This workshop works on one target: an NTP-binding protein from Gammaproteobacteria, possibly shown here as a single domain.

Target sequence: MSASSLERGLASLAADESGVLRFSGKVIGPEVVQLRADGEKALARCQERRCEIDLAGVENANSMLLSLLLCWQRFAAEKGVDLRFSGANERLVALATMSRVSGHLPGLASL

The site is mostly helical, with nearby loops. Greasy residues (Val32, Val33, Met64, Leu66, Leu70, Cys71, Leu95, Met98, Val101) lie among small polar ones (Asn62, Ser63, Ser67, Ser99) and three arginines, Arg36, Arg74 and Arg100.

The binder is a 78-residue miniprotein. Its first two helices and the loop between them face the target.

Starting binder sequence: DDEEEFEELLDVASDAIEEFKNMPKDDPEIVSDFIKILRSIKKRLKKLKKSLGSSSKKKKKKIKKAIDKIDNLIDELQ

Structure prediction before any mutation:
Amino acid sequence: MSASSLERGLASLAADESGVLRFSGKVIGPEVVQLRADGEKALARCQERRCEIDLAGVENANSMLLSLLLCWQRFAAEKGVDLRFSGANERLVALATMSRVSGHLPGLASL
Amino acid sequence: DDEEEFEELLDVASDAIEEFKNMPKDDPEIVSDFIKILRSIKKRLKKLKKSLGSSSKKKKKKIKKAIDKIDNLIDELQ
């Protein structure tokens, strides 16, 4: 069972009862490799070819977070999974726009 | 518009130094994406610098410093 839900404030990714992957906490750097692996495992188990990652619980916005989202999107595309993002905060949306990667992250710029 | 973008781009460059200190250097895809993001920010900084008039000498100096920071980080990662 994921221990990430037990450590409030650390970034974590966990499926809710509806199958949405909820991403919460802060992305600083050292945890990114494990987070990438966690997301890839969840995406590989997606049998409906659709998955949503809800970013509403993410507490920061930086280039490491964008890199992680891009890695997840590429993996999802490789597996034929339609991945969408939701709930992104305004700072993350602005960073994605300035970095010209928002078009690679479906749903990120959605209201 | 250009004023908000100016400050945001400078902030991204400064934040990248701290992110570099904390990032996993042994994940080639994370490193590659980080570099691509920094190159896009650098491209935006260069475009902003070209759009500034001769009276914006102080802003142009700040942009040059931000570009130099980005270049140094990319060099260390490659």
């Amino acid at each position: 069972m994921s221990a990430s839900s037990l450590e409030r404030g650390l970034a974590s990714l966990a499926a809710d009862e509806s199958g949405v992957l909820r991403f919460s906490g802060k992305v600083i750097g050292p945890e990114v490799v494990q987070l990438r692996a966690d997301g890839e495992k969840a995406l590989a188990r997606c049998q409906e070819r659709r998955c949503e990652i809800d970013l509403a619980g993410v507490e920061n916005a930086n280039s490491m977070l964008l890199s992680l989202l891009l890695c997840w999107q590429r993996f999802a595309a490789e597996k034929g999974v339609d991945l969408r993002f939701s709930g992104a905060n305004e700072r993350l949306v602005a960073l994605a726009t300035m970095s010209r990667v928002s078009g690679h992250l479906p749903g990120l710029a959605s209201l | 518009d250009d004023e908000e973008e100016f400050e945001e781009l400078l902030d991204v460059a400064s934040d990248a130094i701290e992110e570099f200190k904390n990032m996993p250097k042994d994940d080639p895809e994370i490193v590659s994406d980080f570099i691509k993001i920094l190159r896009s920010i650098k491209k935006r900084l260069k475009k902003l610098k070209k759009s500034l008039g001769s009276s914006s000498k102080k802003k142009k100096k700040k942009i040059k410093k931000a570009i130099d920071k980005i270049d140094n980080l990319i060099d260390e990662l490659q």

All structures and binding changes here are computed by a model that scores predicted interfaces; none is measured, and whether any design really binds is unknown. Each mutant is compared with the current lead, which at first is the starting design.

### Mutant 1: position 30

What is the expected binding outcome of asparagine in place of Ile30, relative to the current lead?

Result: Likely much impaired, so the lead stays. Ile30, on helix 2, sits against the target's Val32, Met64, Ser67 and Cys71, and its backbone hydrogen-bonds to Ser67. The model cannot place Asn30 dependably, so its new contacts can't be read. A polar side chain probably suits this largely greasy pocket poorly.

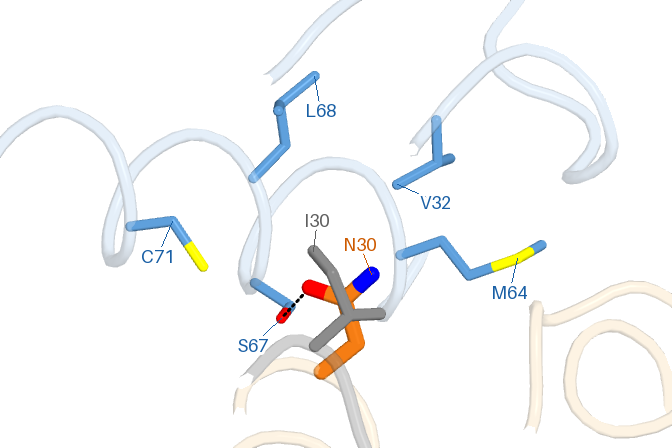
Asparagine in place of Ile30, near target Val32, Met64, Ser67, Leu68 and Cys71; old side chain gray, new one orange, target residues blue. Here and below, any dashes link polar atoms that lie close in one sampled model; only those that persist from model to model count as bonds in the text.

### Mutant 2: positions 34 and 37

Does tyrosine in place of Phe34, with valine in place of Ile37, reduce how well the binder holds the target?

Result: Yes, the predicted hold is greatly reduced, and the lead stays. On helix 2, Tyr34 keeps Phe34's contacts with Ser63 and Met64 and adds Ser67, including a backbone hydrogen bond. Val37 keeps Leu66 but loses Ser63. Elsewhere, Ile30 leaves Met64 and Ile41 leaves Met98. The smaller valine may fill the site less well, but the two mutations can't be separated.

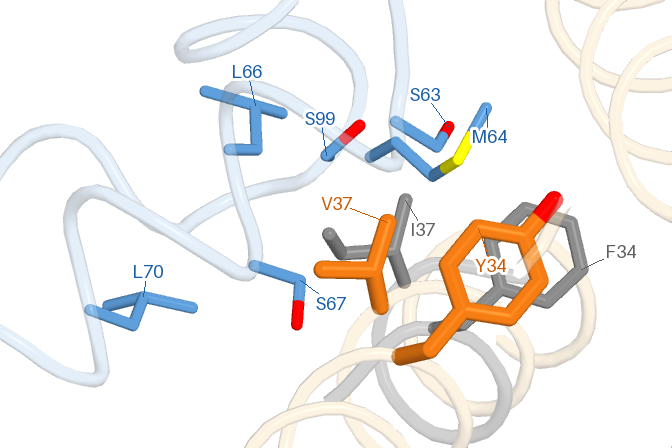
Tyrosine in place of Phe34 and valine in place of Ile37, near target Ser63, Met64, Leu66, Ser67, Leu70 and Ser99.

### Mutant 3: positions 40 and 43

With budget only for variants that improve binding, does glycine in place of Ser40, with serine in place of Lys43, qualify?

Result: It qualifies; predicted binding goes up, and both mutations join the current lead. Ser40, on helix 2, hydrogen-bonds to the backbone of the target's Ser99; Gly40 only brushes that area. Lys43 has no steady contact, while Ser43 hydrogen-bonds to Arg100 and rests against it. Removing a positive charge near Arg100 may help, though the pair shares the credit.

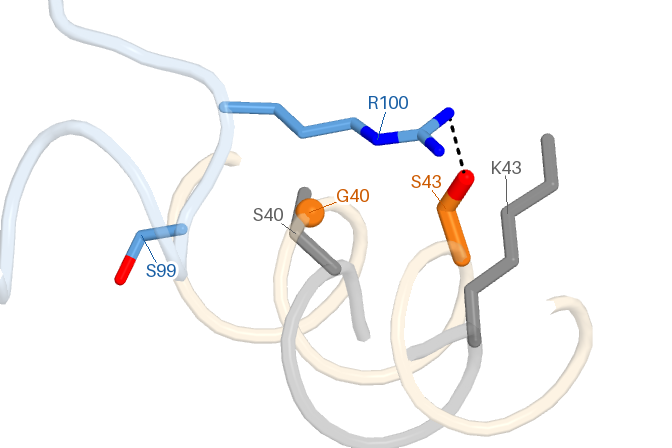
Glycine in place of Ser40 and serine in place of Lys43, near target Ser99 and Arg100.

### Mutant 4: positions 23 and 40

Does aspartate in place of Met23, with alanine in place of Gly40, tend to improve or spoil binding?

Result: It is predicted to spoil it badly; the lead stays. Met23, in the loop, lies against the target's Met64, whereas Asp23 turns to Gly29. Ala40 gains contact with Ser99. Ile30 loses Cys71 and its backbone hydrogen bond to Ser67. A charged group probably replaces a greasy contact poorly here, but Ala40 may share the blame.

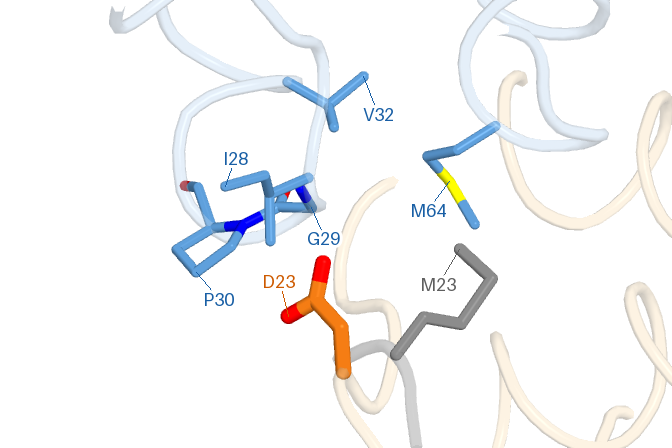
Aspartate in place of Met23, near target Ile28, Gly29, Pro30, Val32 and Met64.

### Mutant 5: position 30 again

What is the expected outcome of tyrosine in place of Ile30?

Result: Likely impaired relative to the current lead, which stays. Tyr30 keeps Val32, Leu68, Cys71 and the backbone hydrogen bond to Ser67. It adds side-chain contact with Ser67 and a hydrogen bond to Met64's backbone, but gives up Arg36. The contacts don't explain the loss; the bulkier ring may simply fit less comfortably.

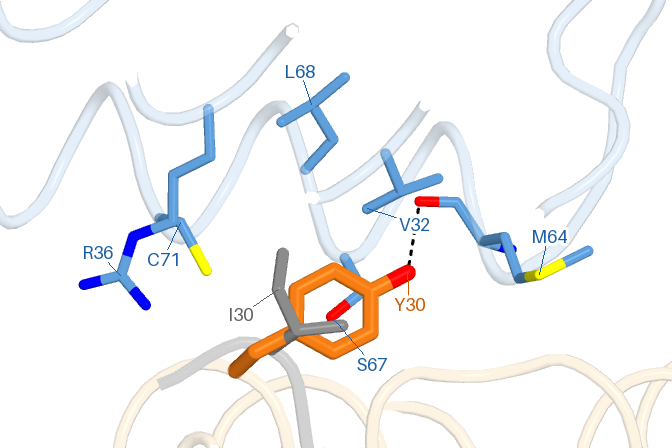
Tyrosine in place of Ile30, near target Val32, Arg36, Met64, Ser67, Leu68 and Cys71.

### Mutant 6: position 19

Does methionine in place of Glu19 reduce the hold on the target?

Result: Yes, the hold is predicted to be reduced, and the lead stays. Glu19, on helix 1, lies along Asn62 and Ser63 and hydrogen-bonds to the backbone of Ser63 and Met64. Met19 touches Asn62 and Met64 but makes neither hydrogen bond. That loss probably outweighs the new greasy contact.

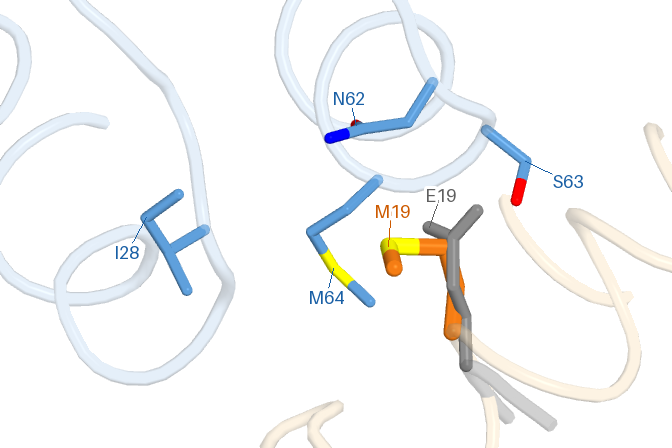
Methionine in place of Glu19, near target Ile28, Asn62, Ser63 and Met64.

### Mutant 7: positions 8 and 19

Does alanine in place of Glu8, with glutamine in place of Glu19, earn a place in a budget reserved for better binders?

Result: It doesn't; predicted binding drops sharply, and the lead stays. Both positions are on helix 1. Glu8 rests on the target's Met98, which Ala8 hardly reaches. Gln19 keeps Asn62 but loses Ser63 and both backbone hydrogen bonds. The binder's Asp15 picks up hydrogen bonds to Ser63, without rescuing the score. Losing the acid at 19 may matter, but the mutations come together.

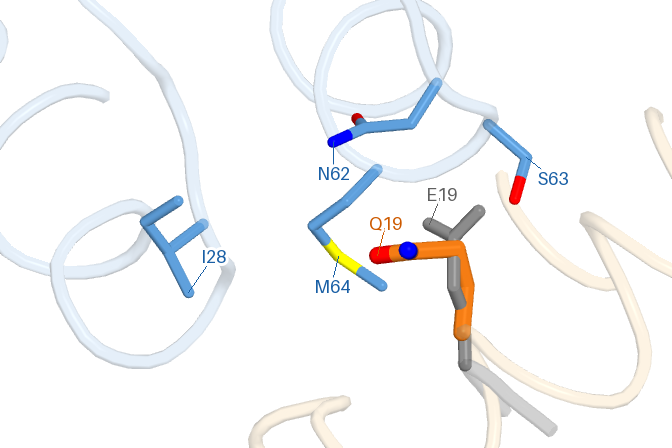
Glutamine in place of Glu19, near target Ile28, Asn62, Ser63 and Met64.

### Mutant 8: position 44

Does tyrosine in place of Arg44 tend to improve or spoil binding?

Result: It is predicted to spoil it badly, so the lead stays. Arg44, on helix 2, hydrogen-bonds to the backbone of the target's Thr97 and lies against Met98 and Arg100. Tyr44 keeps only Met98. Ile30 also loses Arg36 and Cys71. The missing hydrogen bond is a likely part of the cost.

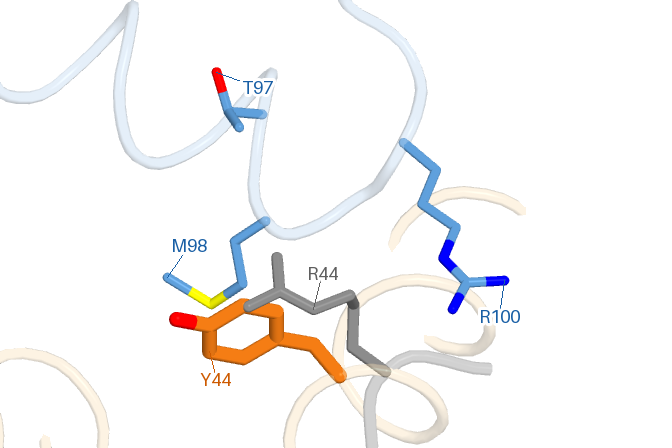
Tyrosine in place of Arg44, near target Thr97, Met98 and Arg100.

### Mutant 9: positions 19 and 36

What is the expected outcome of aspartate in place of Glu19, with leucine in place of Lys36?

Result: Likely comparable to the current lead, which stays. Asp19 hydrogen-bonds to Ser63, both backbone and side chain, but gives up Asn62 and Met64. On helix 2, Leu36 settles on Val101, which Lys36 only grazes. Phe34 loses its contacts with Ser67. Keeping an acid at 19 may preserve much of the hold, though Leu36 could be masking a cost.

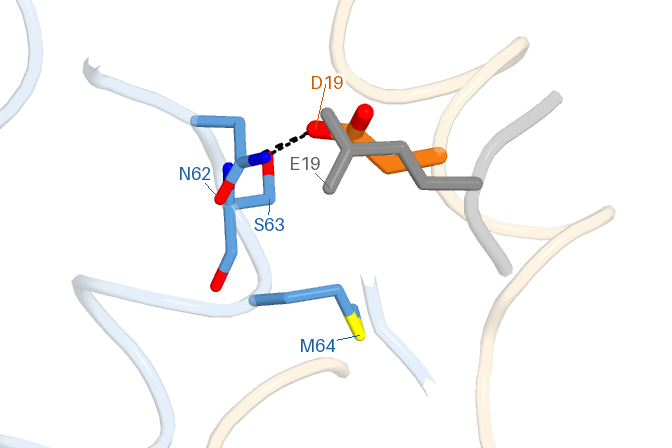
Aspartate in place of Glu19, near target Asn62, Ser63 and Met64.

### Mutant 10: positions 34 and 36

Does threonine in place of Phe34, with valine in place of Lys36, reduce the hold?

Result: Yes, by a wide margin in the prediction; the lead stays. Phe34 covers Ser63, Met64 and Ser67, while Thr34 merely skims the two serines. Val36 finds no steady contact. New salt bridges, Asp15 to Arg91 and Glu29 to Arg36, don't compensate. Threonine probably offers too little greasy surface, although both mutations are in play.

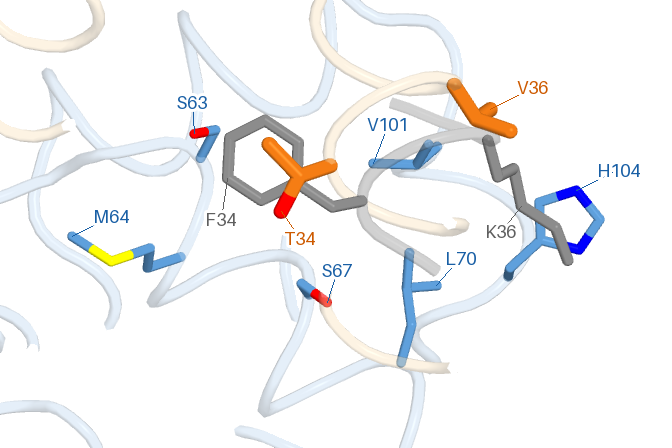
Threonine in place of Phe34 and valine in place of Lys36, near target Ser63, Met64, Ser67, Leu70, Val101 and His104.

### Mutant 11: positions 8 and 37

If only improvements are affordable, does leucine in place of Glu8, with alanine in place of Ile37, qualify?

Result: It doesn't; predicted binding falls sharply, and the lead stays. Leu8 keeps Met98 and adds Arg91. Ile37 touches Ser63, Leu66, Ser67 and Leu70, but Ala37 only grazes Ser63 and Ser99. Alanine is probably too small to fill this space, though Leu8 is not cleared.

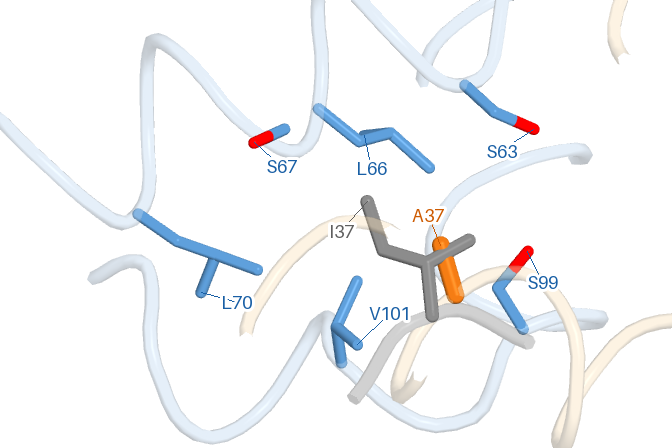
Alanine in place of Ile37, near target Ser63, Leu66, Ser67, Leu70, Ser99 and Val101.

### Mutant 12: positions 8 and 41

Does lysine in place of Glu8, with alanine in place of Ile41, tend to improve or spoil binding?

Result: It seems to do neither, by prediction, and the lead stays. Lys8 still rests on Met98. Ala41, on helix 2, loses most of Ile41's contact with Ser99. Val12 lets go of Leu95 and Met98. The contacts don't show why the score holds; either both positions are tolerant or opposing effects cancel.

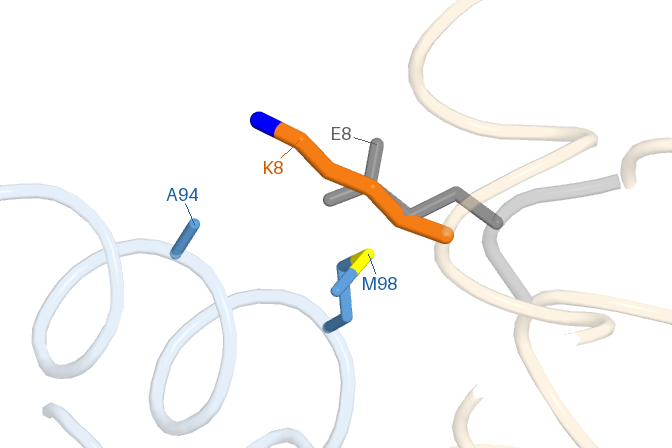
Lysine in place of Glu8, near target Ala94 and Met98.

### Mutant 13: positions 29 and 32

What is the expected outcome of proline in place of Glu29, with glutamate in place of Ser32?

Result: Likely improved, and both mutations join the current lead. Early in helix 2, Glu29 lies on Arg36 and forms a salt bridge with Arg74; Pro29 keeps only Arg36. Glu32 comes within light reach of Arg74, where Ser32 has no steady contact. Pro24 gains Gly29, Val32 and Val33. An acid near Arg74 is sensible, but the contacts don't fully explain the gain.

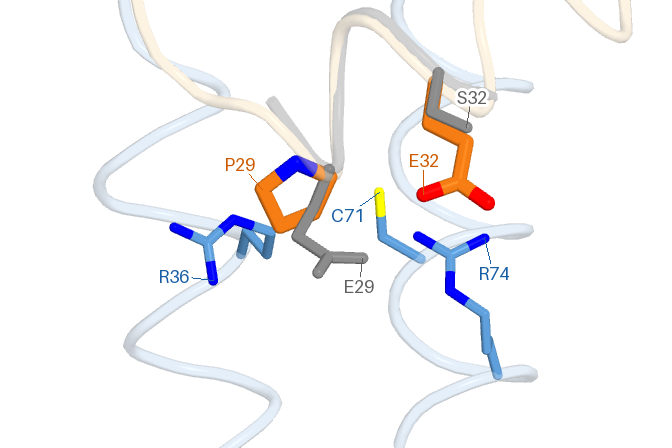
Proline in place of Glu29 and glutamate in place of Ser32, near target Arg36, Cys71 and Arg74.

### Mutant 14: positions 5 and 27

Does isoleucine in place of Glu5, with tyrosine in place of Asp27, reduce the hold?

Result: Yes, the predicted hold is greatly reduced, and the lead stays. Ile5, on helix 1, grazes Met98 just as Glu5 does. In the loop, Asp27 touches Val33 and forms a salt bridge with Arg36; Tyr27 keeps both neighbors but offers Arg36 only a hydrogen bond. Ile30 loses Arg36 and its backbone bond to Ser67. Losing the negative charge beside Arg36 may be costly.

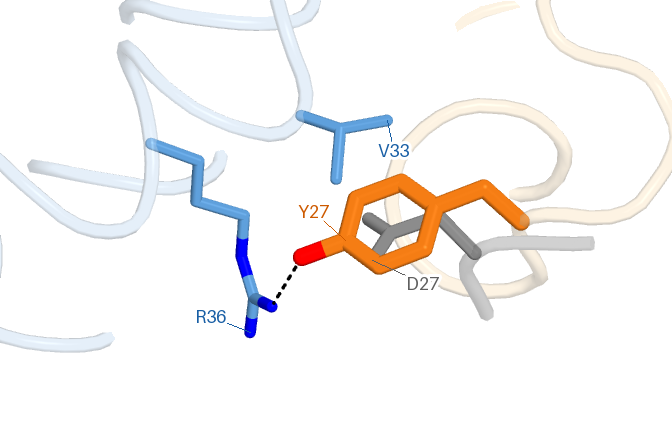
Tyrosine in place of Asp27, near target Val33 and Arg36.

### Mutant 15: position 33

Does serine in place of Asp33 qualify for an improvements-only budget?

Result: It qualifies; predicted binding goes up, and Ser33 joins the current lead. Asp33, on helix 2, forms a salt bridge with Arg74 and hydrogen-bonds to Cys71's backbone. Ser33 instead hydrogen-bonds to Arg74 and to Ser67's backbone, while still touching Ser67 and Leu70. A small, neutral side chain may suit this spot better than a charged one.

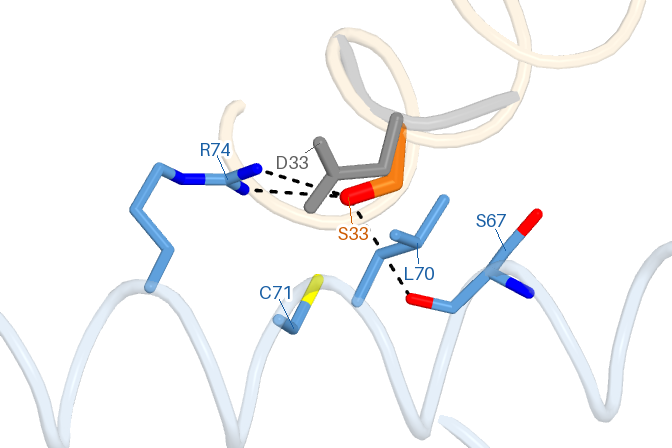
Serine in place of Asp33, near target Ser67, Leu70, Cys71 and Arg74.

### Mutant 16: positions 24 and 32

Does alanine in place of Pro24, with isoleucine in place of Glu32, tend to improve or spoil binding?

Result: It seems to do neither, by prediction, and the lead stays. In the loop, Pro24 covers Gly29, Val32 and Val33, while Ala24 just grazes Val33. Ile32 has only light contact with Arg74, less than Glu32. The lost contacts suggest a cost that the score doesn't show.

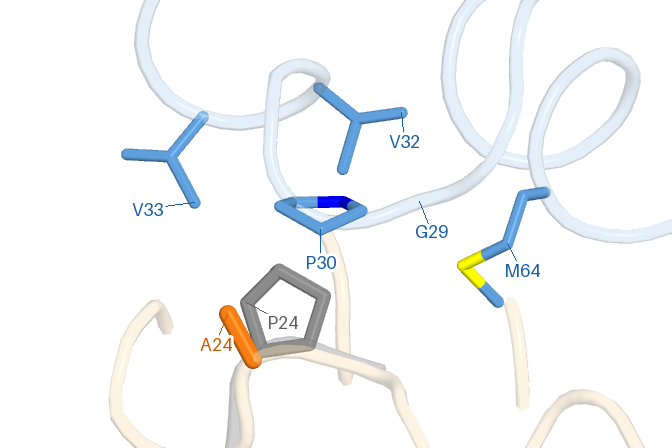
Alanine in place of Pro24, near target Gly29, Pro30, Val32, Val33 and Met64.

### Mutant 17: positions 12 and 19

What is the expected outcome of aspartate in place of Val12, with glycine in place of Glu19?

Result: Likely impaired, so the lead stays. Val12, on helix 1, touches Leu95 and Met98; Asp12 keeps only Leu95. Gly19 has no side chain to make Glu19's hydrogen bonds and only skims Ser63 and Met64. Either loss could contribute.

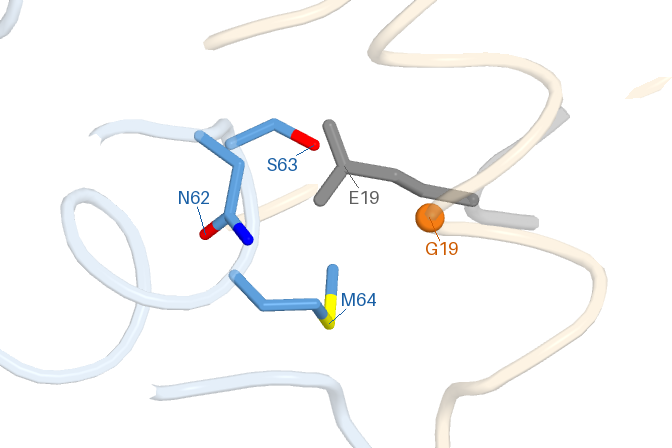
Glycine in place of Glu19, near target Asn62, Ser63 and Met64.

### Mutant 18: positions 16 and 34

Does arginine in place of Ala16, with histidine in place of Phe34, reduce the hold?

Result: Yes, the hold is predicted to be reduced, and the lead stays. Arg16, on helix 1, gains a hydrogen bond to Ser63 and contact with Leu95. His34 keeps Ser63 and hydrogen-bonds to Ser67 but loses Met64. Histidine's greater polarity may suit Met64 less, though Arg16 also changes the surroundings.

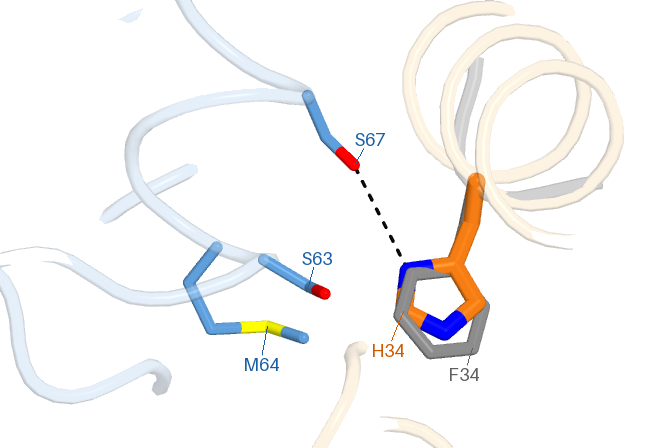
Histidine in place of Phe34, near target Ser63, Met64 and Ser67.

### Where the lead ends up

The best design overall is the lead set by serine in place of Asp33. It also carries Gly40, Ser43, Pro29 and Glu32, and is predicted to bind far better than the starting design.

Final binder sequence: DDEEEFEELLDVASDAIEEFKNMPKDDPPIVESFIKILRGIKSRLKKLKKSLGSSSKKKKKKIKKAIDKIDNLIDELQ

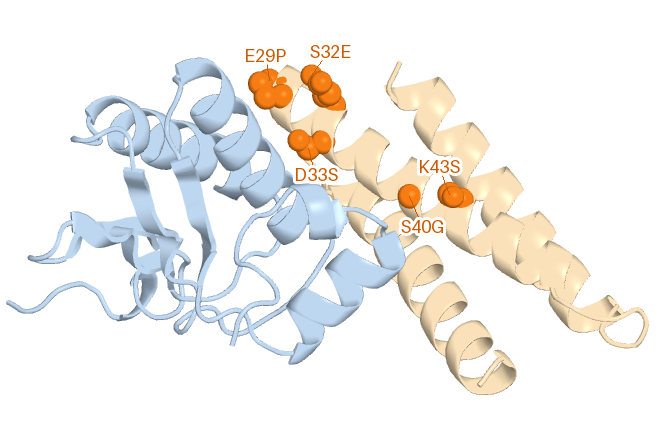
The whole final complex, target pale blue and binder pale orange, with side chains that differ from the start as orange spheres.

### What this target wants from a binder

The predictions favor a greasy center on helix 2. Ile30 has the clearest case: asparagine and tyrosine each weaken the design on their own. Phe34 and Ile37 look similar, since every replacement tried scores worse, but always alongside another mutation. Met23 and Val12 also seem best left greasy, on thinner, paired evidence.

Around that center, polar groups need the right partner. Position 19 favors an acid that can hydrogen-bond near Ser63: methionine alone is worse, glutamine and glycine are worse in pairs, and aspartate holds level in a pair. Arg44 is favored for its reach to Thr97's backbone. Asp27 appears to suit Arg36, though its one test is paired.

Charge is not always welcome. Serine beats aspartate at 33 despite losing a salt bridge, and serine at 43, paired with Gly40, beats lysine near Arg100. Pro29 and Glu32 help as a pair, and Glu32 may be replaceable. Positions 8, 24 and 41 tolerate some changes, but only in the pairs tested.

Avoid shrinking or polarizing the greasy center, and avoid stripping the acid from 19. Don't judge a mutation by counting new hydrogen bonds or salt bridges: several mutants gain them and are still predicted to bind less well.